Antibody recognition of a bacterial L7Ae family protein

A protein surface rich in charged side chains is already well served by water. To bind it, an antibody must replace the hydrogen bonds it interrupts, accommodate charges of both signs, and find nonpolar surface to cover among them. Here that problem is posed by a bacterial protein of the ribosomal protein L7Ae family, and the binder is an antibody Fv.

Target sequence: MLSELKNGPKVAGVKQTKRAIGDGRAVRVFLAKDADPRVTEPVEELCREKGIAVEHVPAMKELGAACGIAVGSAVAALVH

Starting Fv: VH: QVQLQESGPGLVKPSQTLSLTCSFSGFSLNTRGIKIGWIRQPSGKGLEWLAYIDGRDNKDYNPSLKSRLTISKDTSKNQVSLKITSVTAADTAVYFCARDLNISFDYWGQGTLVTVSS VL: DIQMTQSTSSLSASVGDRVTITCRASQRIYSALAWYQQKPGKAVKLLIYYASKLQSGVPSRFSGSGSGTDYTLTISSLQQEDFATYFCQQFLRYPLTFGQGTKLEIK

A model of the two together, with the target as the first chain:
């Protein structure tokens, strides 16, 4: 559900999302289904290591819009 | 039409290995974001999540049971298997498999009763 | 681990009543909550996902609400077929965890 992402503290992009997962700040992680798996799979692996259930969203454009950016995003996280 | 069906031995002796199979149809485990999960329910008690597996062989286990659990798949047969080693009476339960969409278990099998008894 | 608590283990109500079942998480779960119906001898049925989204094929008398740690399932006009046990479940973090269940008995 993207409504929590639109209204809450968040990070967008692979580097920021990986950092948030590693720091223990990520509470929910979103992966775009149309993103390159080579980008999203490392993030999904980190989530599995931390026990974070991921959410798959239809498209990078939709995820980017939820984060308030004009371009698409392959990954994003809701943070503390 | 999405369907899942569990099969198991019915009766297992203590210390043996319990083997369960989930056969499913109406979807592919190779679809991104789909997992098969195993859940159990002892008689008159709550539900306990056991493990999941996805089509890329990513898997995880309930930490309280992880040393005794093994989950595997045969994608060509649309089957997922769960093994529980060294069973005791505490492993007596109805065992369910369900489709895990990361937001819910949207379809469940009917469950199979496994009794651990001497 | 996230603990899910359903403080009421059983309820009795009559056909036509409005029924509310509560569920509390040990920490914020950001609406990552599902409600299930379980009847003896039948497959468990998903009712509500994302705390408030009605699963396809579920009667509109079922609804879900809540946020943060506190969530509710409401049946607006209880029917005879609604006699069952109801579970909440969080989908935020593994291990996935369920509430203990609330058995709804119809008078």
């Amino acid at each position: 559900m993207l409504s929590e992402l639109k209204n809450g503290p968040k990070v967008a992009g692979v580097k920021q999302t990986k950092r948030a997962i590693g720091d223990g700040r990520a509470v929910r992680v979103f992966l775009a289904k149309d993103a390159d798996p080579r980008v999203t799979e490392p993030v999904e692996e980190l989530c599995r290591e931390k026990g974070i259930a991921v959410e798959h969203v239809p498209a990078m454009k939709e995820l980017g819009a939820a984060c308030g950016i004009a371009v698409g995003s392959a990954v994003a996280a809701l943070v503390h | 039409q999405v369907q899942l069906q569990e099969s198991g031995p019915g009766l297992v002796k203590p210390s043996q290995t319990l083997s369960l199979t989930c056969s499913f149809s109406g979807f592919s485990l190779n679809t991104r974001g789909i997992k098969i999960g195993w859940i159990r329910q002892p008689s008159g008690k709550g539900l306990e999540w056991l493990a999941y597996i996805d089509g890329r062989d990513n898997k995880d286990y309930n930490p309280s049971l992880k040393s005794r659990l093994t989950i595997s798949k045969d994608t060509s047969k649309n089957q997922v298997s769960l093994k529980i080693t060294s069973v005791t009476a505490a492993d007596t339960a109805v065992y369910f498999c369900a489709r895990d969409l990361n937001i819910s278990f949207d379809y469940w099998g009917q469950g199979t009763l496994v009794t651990v008894s001497s | 681990d996230i603990q899910m608590t359903q403080s009421t283990s059983s309820l009795s109500a009559s056909v036509g009543d409005r029924v509310t079942i509560t569920c509390r998480a040990s920490q914020r779960i950001y609406s990552a909550l599902a409600w299930y119906q379980q009847k003896p001898g039948k497959a468990v049925k998903l009712l509500i996902y994302y705390a408030s989204k009605l699963q396809s094929g579920v009667p509109s008398r079922f609804s879900g609400s809540g946020s943060g740690t506190d969530y509710t399932l409401t049946i607006s006009s209880l029917q005879q077929e609604d006699f069952a046990t109801y579970f909440c479940q969080q989908f935020l973090r593994y291990p996935l965890t369920f509430g203990q269940g609330t058995k709804l008995e119809i008078k």

All structures here are models, and whether an edit strengthens or weakens binding is a computed prediction, untested by measurement. Antibody residues carry the prefix VH or VL, while unprefixed residues belong to the target. Numbering is sequential along each chain and follows no antibody scheme. Each variant is built on, and compared with, the baseline, meaning the best design so far.

Variant 1. VH I103N puts an amide in place of a CDR-H3 isoleucine that only grazes target R28. The variant ranks worse than the starting design, which remains the baseline. No reliable binding geometry emerges for it, and the isoleucine's faint contact does not explain the loss.

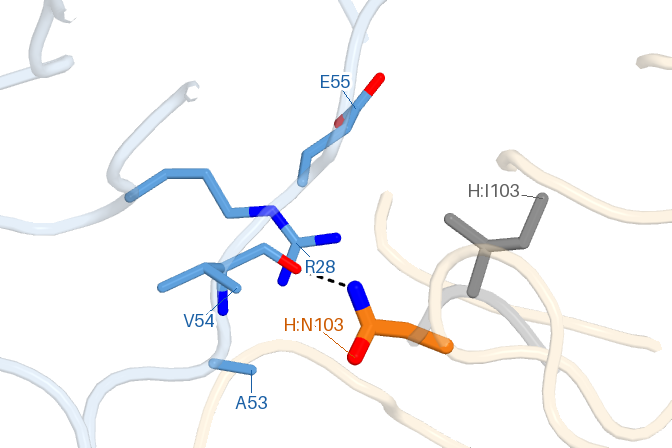
VH I103N near target R28, A53, V54 and E55, with the old side chain in gray, the new one in orange and target residues in blue. In every panel, a dashed line is a polar contact in that particular model; the description keeps to bonds found in a majority of the models.

Variant 2. VH R32M removes a CDR-H1 arginine that hydrogen bonds to T40 on a target helix, while VL F91T shrinks a CDR-L3 residue in marginal contact with R28 and A53. The calculation disfavors the pair, and neither edit is kept. The new pose is uncertain. Methionine lacks arginine's hydrogen bond donors, a plausible cost that cannot be separated from the effect of the threonine.

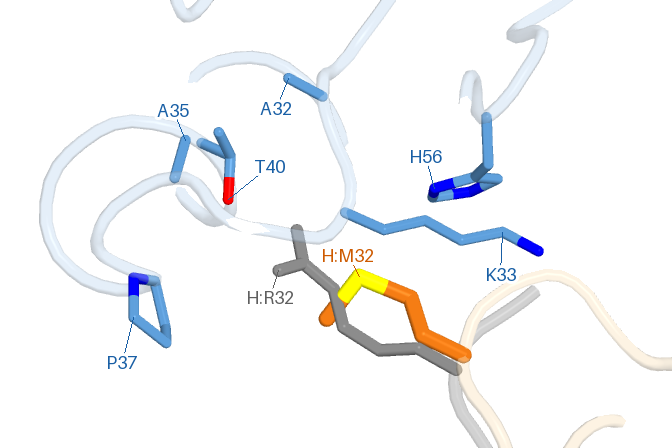
VH R32M with target K33, P37, T40 and H56.

Variant 3. VH Y52D replaces a CDR-H2 tyrosine that brushes R48. With it, VL Y50W enlarges a CDR-L2 tyrosine that lies against M1 and E55 and hydrogen bonds to R28, E55 and the M1 backbone. This variant ranks far worse and is dropped. It cannot be placed with confidence. Disruption of the VL Y50 network is a likely cause, although the new aspartate may contribute.

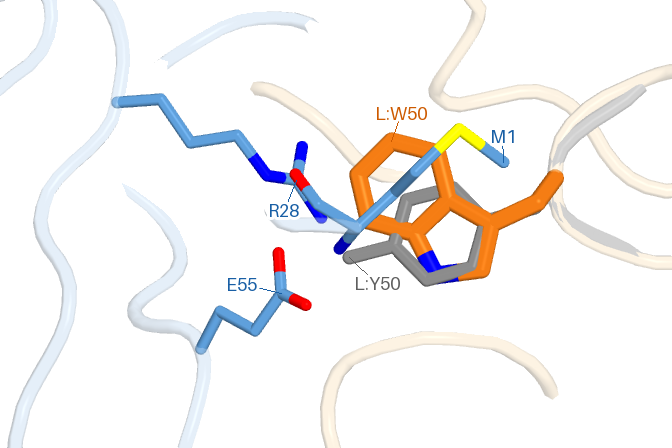
VL Y50W, laid onto the baseline pose, with target M1, R28 and E55.

Variant 4. VH G33L adds a side chain to a CDR-H1 glycine that scarcely reaches H56. The variant outperforms the starting design in silico and becomes the baseline. Leucine rests against K33 and H56, probably filling space beside the lysine's methylene groups and the histidine ring. Nearby, VH R32 settles against E41 and E44 and VH N102 gains a hydrogen bond to H56, while VL Y50 loses its bond to the M1 backbone.

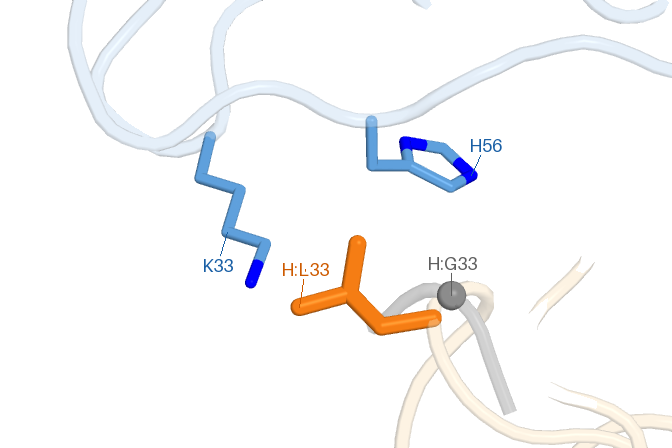
VH G33L beside target K33 and H56.

Variant 5. VL Y30A truncates a CDR-L1 tyrosine that covers V27, R28 and L78 and bonds to R28 through its own backbone. VL Y50E replaces the tyrosine that contacts M1 and hydrogen bonds to E55. Together they are strongly disfavored by the calculation, and the baseline stands. No trustworthy pose results. Alanine would give up a broad nonpolar contact and glutamate would face another acid, so either edit could be responsible.

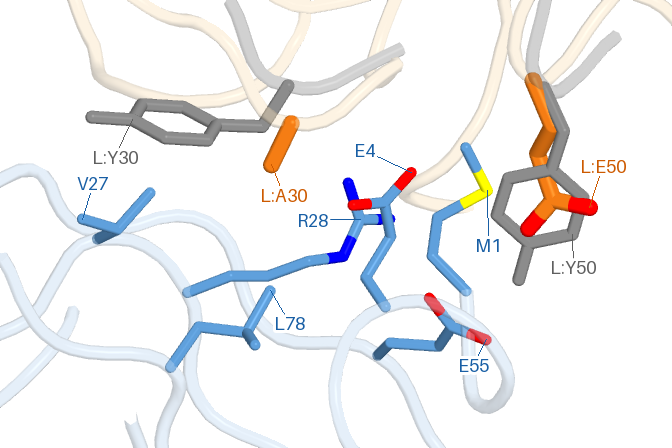
VL Y30A and VL Y50E with target M1, E4, V27, R28, E55 and L78.

Variant 6. VL Y50F removes the hydroxyl from the tyrosine that lies on M1 and E55 and hydrogen bonds to the latter. It underperforms in silico by a wide margin and is set aside. The model no longer settles on a dependable arrangement. Because the ring is preserved, the result points to the hydroxyl, presumably as a donor that compensates the E55 carboxylate for displaced water.

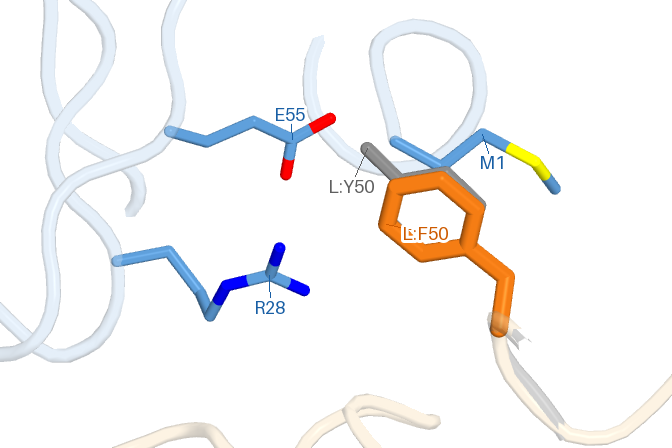
VL Y50F, superimposed on the baseline pose, with target M1, R28 and E55.

Variant 7. VL A32I enlarges a CDR-L1 alanine in slight contact with R28. VL Y94W alters a CDR-L3 tyrosine that rests on G51 and A53 and shares a main-chain hydrogen bond with G51. The combination ranks far worse and is discarded. Its contacts are unresolved. Both edits add bulk where VL approaches the target, so crowding is possible at either position.

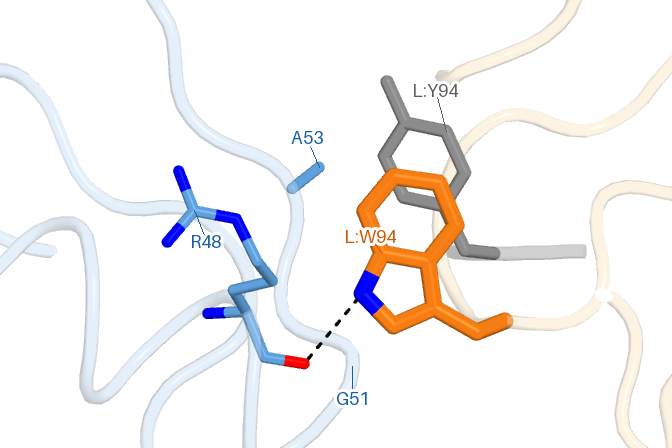
VL Y94W near target R48, G51 and A53.

Variant 8. VL L92Y changes a CDR-L3 leucine that leans on R28 and pairs its backbone with that of A53. The calculation strongly disfavors the edit, so leucine stays. With no credible pose to inspect, one can only infer that the longer, rigid ring fits poorly beside R28 and may pull the paired backbones apart.

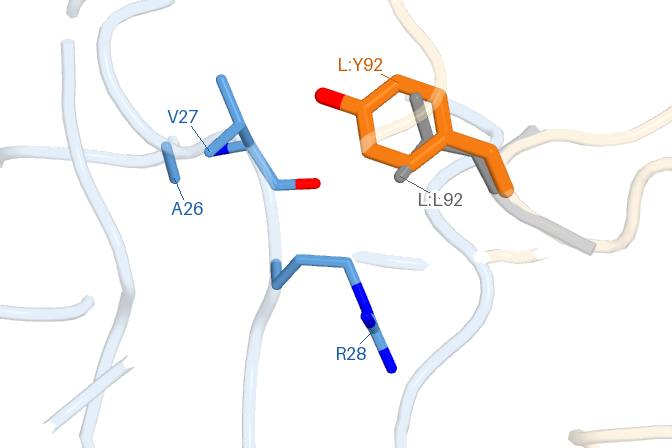
VL L92Y, laid onto the baseline pose, with target A26, V27 and R28.

Variant 9. VH N102Y replaces the CDR-H3 asparagine that hydrogen bonds to H56. The variant ranks far worse, leaving the baseline unchanged. Its binding mode is undetermined. A compact amide probably suits the close approach to this target strand, whereas tyrosine carries its polar group much farther out and needs more room.

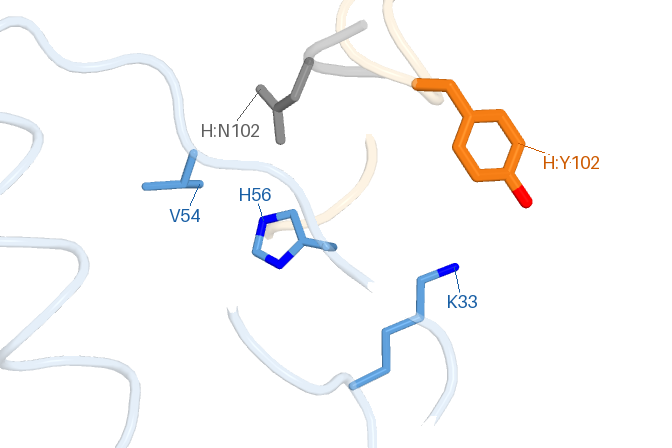
VH N102Y, superimposed on the baseline pose, with target K33, V54 and H56.

Variant 10. VL Y94K substitutes lysine for the tyrosine that covers G51 and A53 and bonds to the G51 backbone. It underperforms in silico and is not retained. Lysine keeps the main-chain bond and the G51 contact but loses A53, suggesting that a flat ring covers this loop better than a flexible chain. Elsewhere VH D60 gains a salt bridge with R48, while the hydrogen bonds from VH N58 to R48 and from VH N102 to H56 disappear.

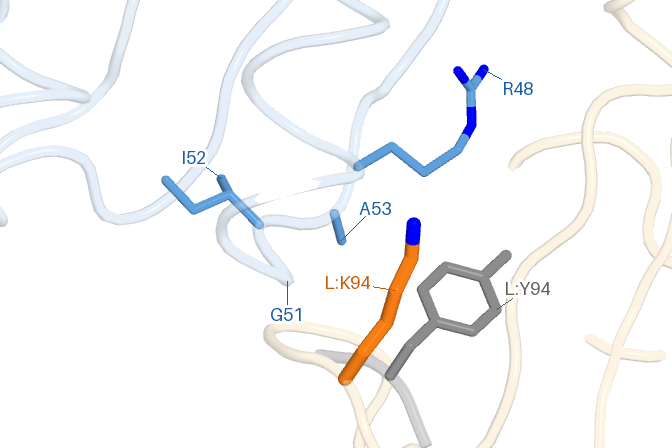
VL Y94K with target R48, G51, I52 and A53.

Variant 11. VL R93G removes a CDR-L3 arginine that hydrogen bonds to the backbone of A26 and V27 and lies along V27 and I52. The edit is heavily disfavored by the calculation, and arginine remains. The complex cannot be modelled reliably. Glycine offers neither side-chain donors for carbonyl groups nor hydrocarbon for packing, and it may also loosen a loop whose neighboring residues bond to the target's main chain.

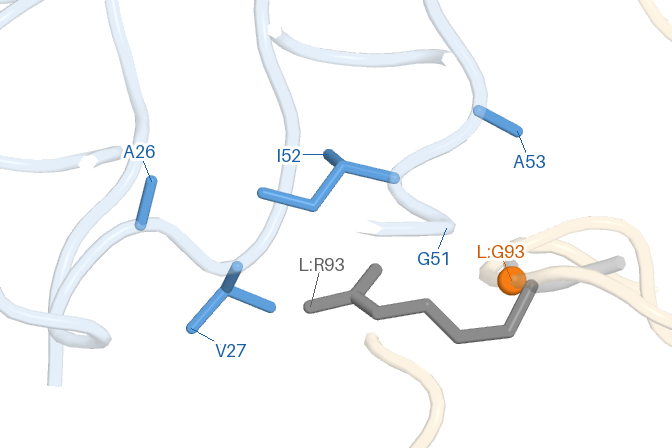
VL R93G with target A26, V27, G51, I52 and A53.

Variant 12. VH R32K exchanges one cation for another where arginine lies across E41 and E44 and forms a salt bridge with E44. Lysine ranks far worse and is rejected. No convincing pose is obtained, but positive charge alone appears insufficient. Arginine's longer reach and planar guanidinium, able to donate in several directions, probably suit this acidic helix face better.

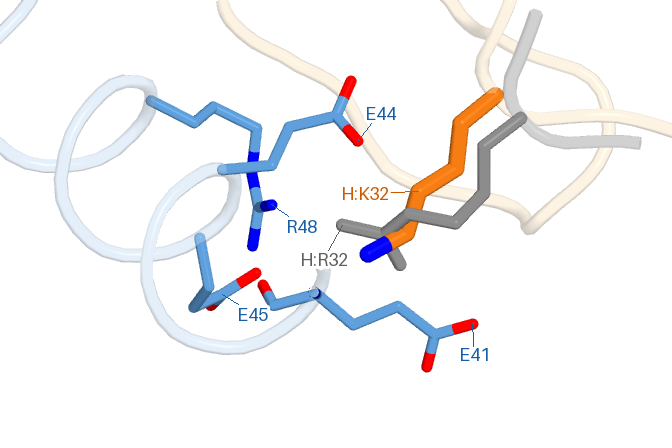
VH R32K near target E41, E44, E45 and R48.

Variant 13. VH D60L replaces a CDR-H2 aspartate that has no persistent target contact, and VL F91G removes a ring that only skims A53. The pair is strongly favored by the calculation, and both edits enter the baseline. VH L60 now lies against R48, while VL G91 remains marginal to R28 and A53. VL Y94 gains contact with I52, and VH N102 takes over from VH I103 against E55 and shifts its hydrogen bond to the H56 backbone. Leucine may shield the arginine's hydrocarbon stem and glycine may let the loops settle, but neither edit can be credited alone.

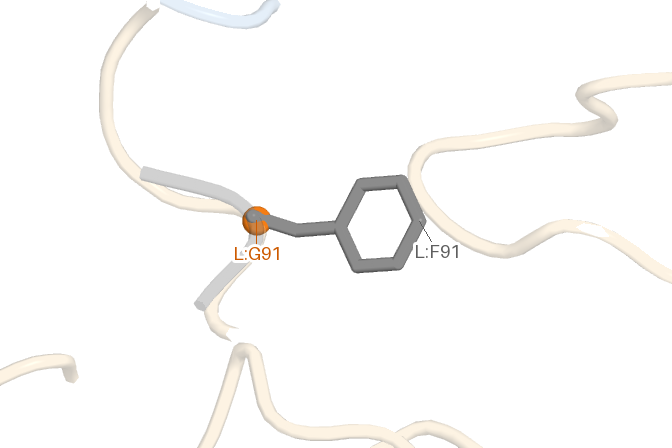
VL F91G, with no target residue near enough to be drawn.

Variant 14. VH R32Y replaces the arginine that now hydrogen bonds to T40 and forms salt bridges with E41 and E44. VH K35R lengthens a lysine on the fringe of E44 and H56. The variant ranks worse, and the baseline holds. Tyrosine preserves the T40 bond and the packing on both glutamates, but not the ion pairs, and VH R35 bridges to E44. VH I103 gains contact with A53 through E55 as VH N102 loses its hold on E55 and H56. The relocated salt bridge apparently does not repay these losses.

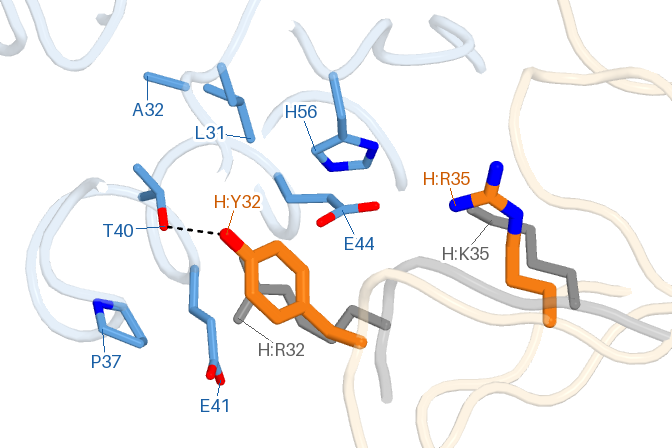
VH R32Y and VH K35R with target P37, T40, E41, E44 and H56.

Variant 15. VH D54W removes a CDR-H2 aspartate that sits close to the like charge of E44, and VL G91Y restores a ring at the periphery of R28 and A53. This combination greatly underperforms in silico and is dropped. Tryptophan hydrogen bonds to E44 and lies against E44 and R48, while the tyrosine remains marginal. VH R32 gains P37 but loses its T40 bond and E44 salt bridge, and VH N102 cedes E55 to VH I103. Added bulk at either site may displace contacts worth more than those gained.

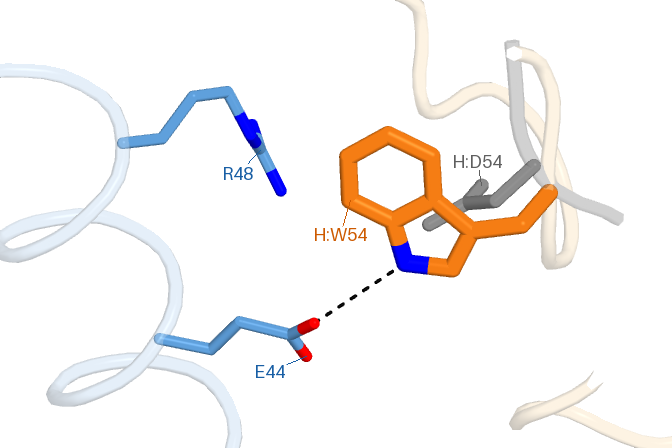
VH D54W beside target E44 and R48.

Variant 16. VH I103N is applied to the current baseline, in which the isoleucine lightly touches R28, A53 and V54. The variant ranks better and is adopted. Asparagine fits against A53 and hydrogen bonds to the V54 backbone, and VL Y30 gains packing against R28. The same edit is disfavored in variant 1, so the intervening edits have probably positioned CDR-H3 where an amide can reach the strand.

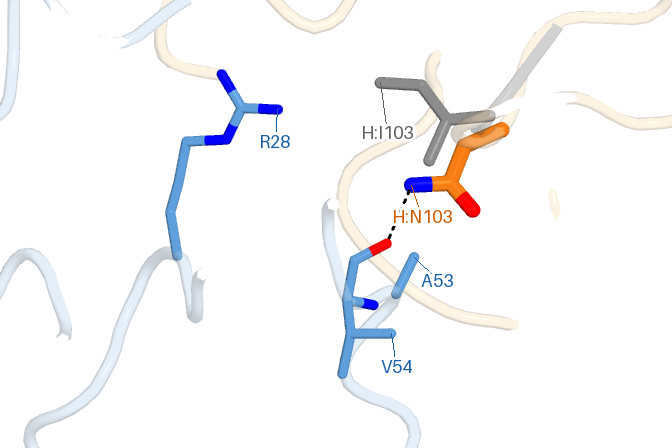
VH I103N with target R28, A53 and V54.

The best design overall is variant 16, which carries VH G33L, VH D60L, VH I103N and VL F91G. It ranks far better than the start, and its interface is predicted with confidence.

Final Fv: VH: QVQLQESGPGLVKPSQTLSLTCSFSGFSLNTRLIKIGWIRQPSGKGLEWLAYIDGRDNKLYNPSLKSRLTISKDTSKNQVSLKITSVTAADTAVYFCARDLNNSFDYWGQGTLVTVSS VL: DIQMTQSTSSLSASVGDRVTITCRASQRIYSALAWYQQKPGKAVKLLIYYASKLQSGVPSRFSGSGSGTDYTLTISSLQQEDFATYFCQQGLRYPLTFGQGTKLEIK

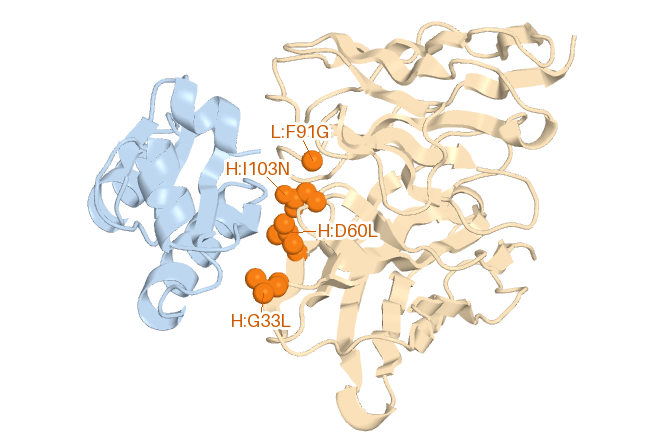
The whole final complex, with the target in pale blue, the binder in pale orange and side chains that differ from the start as orange spheres.

The predictions favor a binder that hydrogen bonds to the target's main chain from G51 to H56. VL L92 and VL Y94 do so through their own backbones, with leucine and tyrosine supplying the packing, while short amides at VH 102 and VH 103 reach H56 and V54. The asparagine at VH 103 helps only in the edited background. Alongside, VL 93 is best as an arginine directed at the A26 and V27 backbone, and VL 50 as a tyrosine with its hydroxyl available to E55. VL Y30 covers V27 and L78, although its contribution is not isolated.

At the helix bearing T40, E41 and E44, the calculation prefers arginine at VH 32. Leucine suits VH 33, against K33 and H56, and leucine at VH 60, against R48, is favored together with glycine at VL 91. The predictions argue against larger rings at VL 92 or VH 102, against added bulk that unsettles established polar contacts, and against treating lysine for arginine, or phenylalanine for tyrosine, as a safe exchange where the terminal group does the recognizing.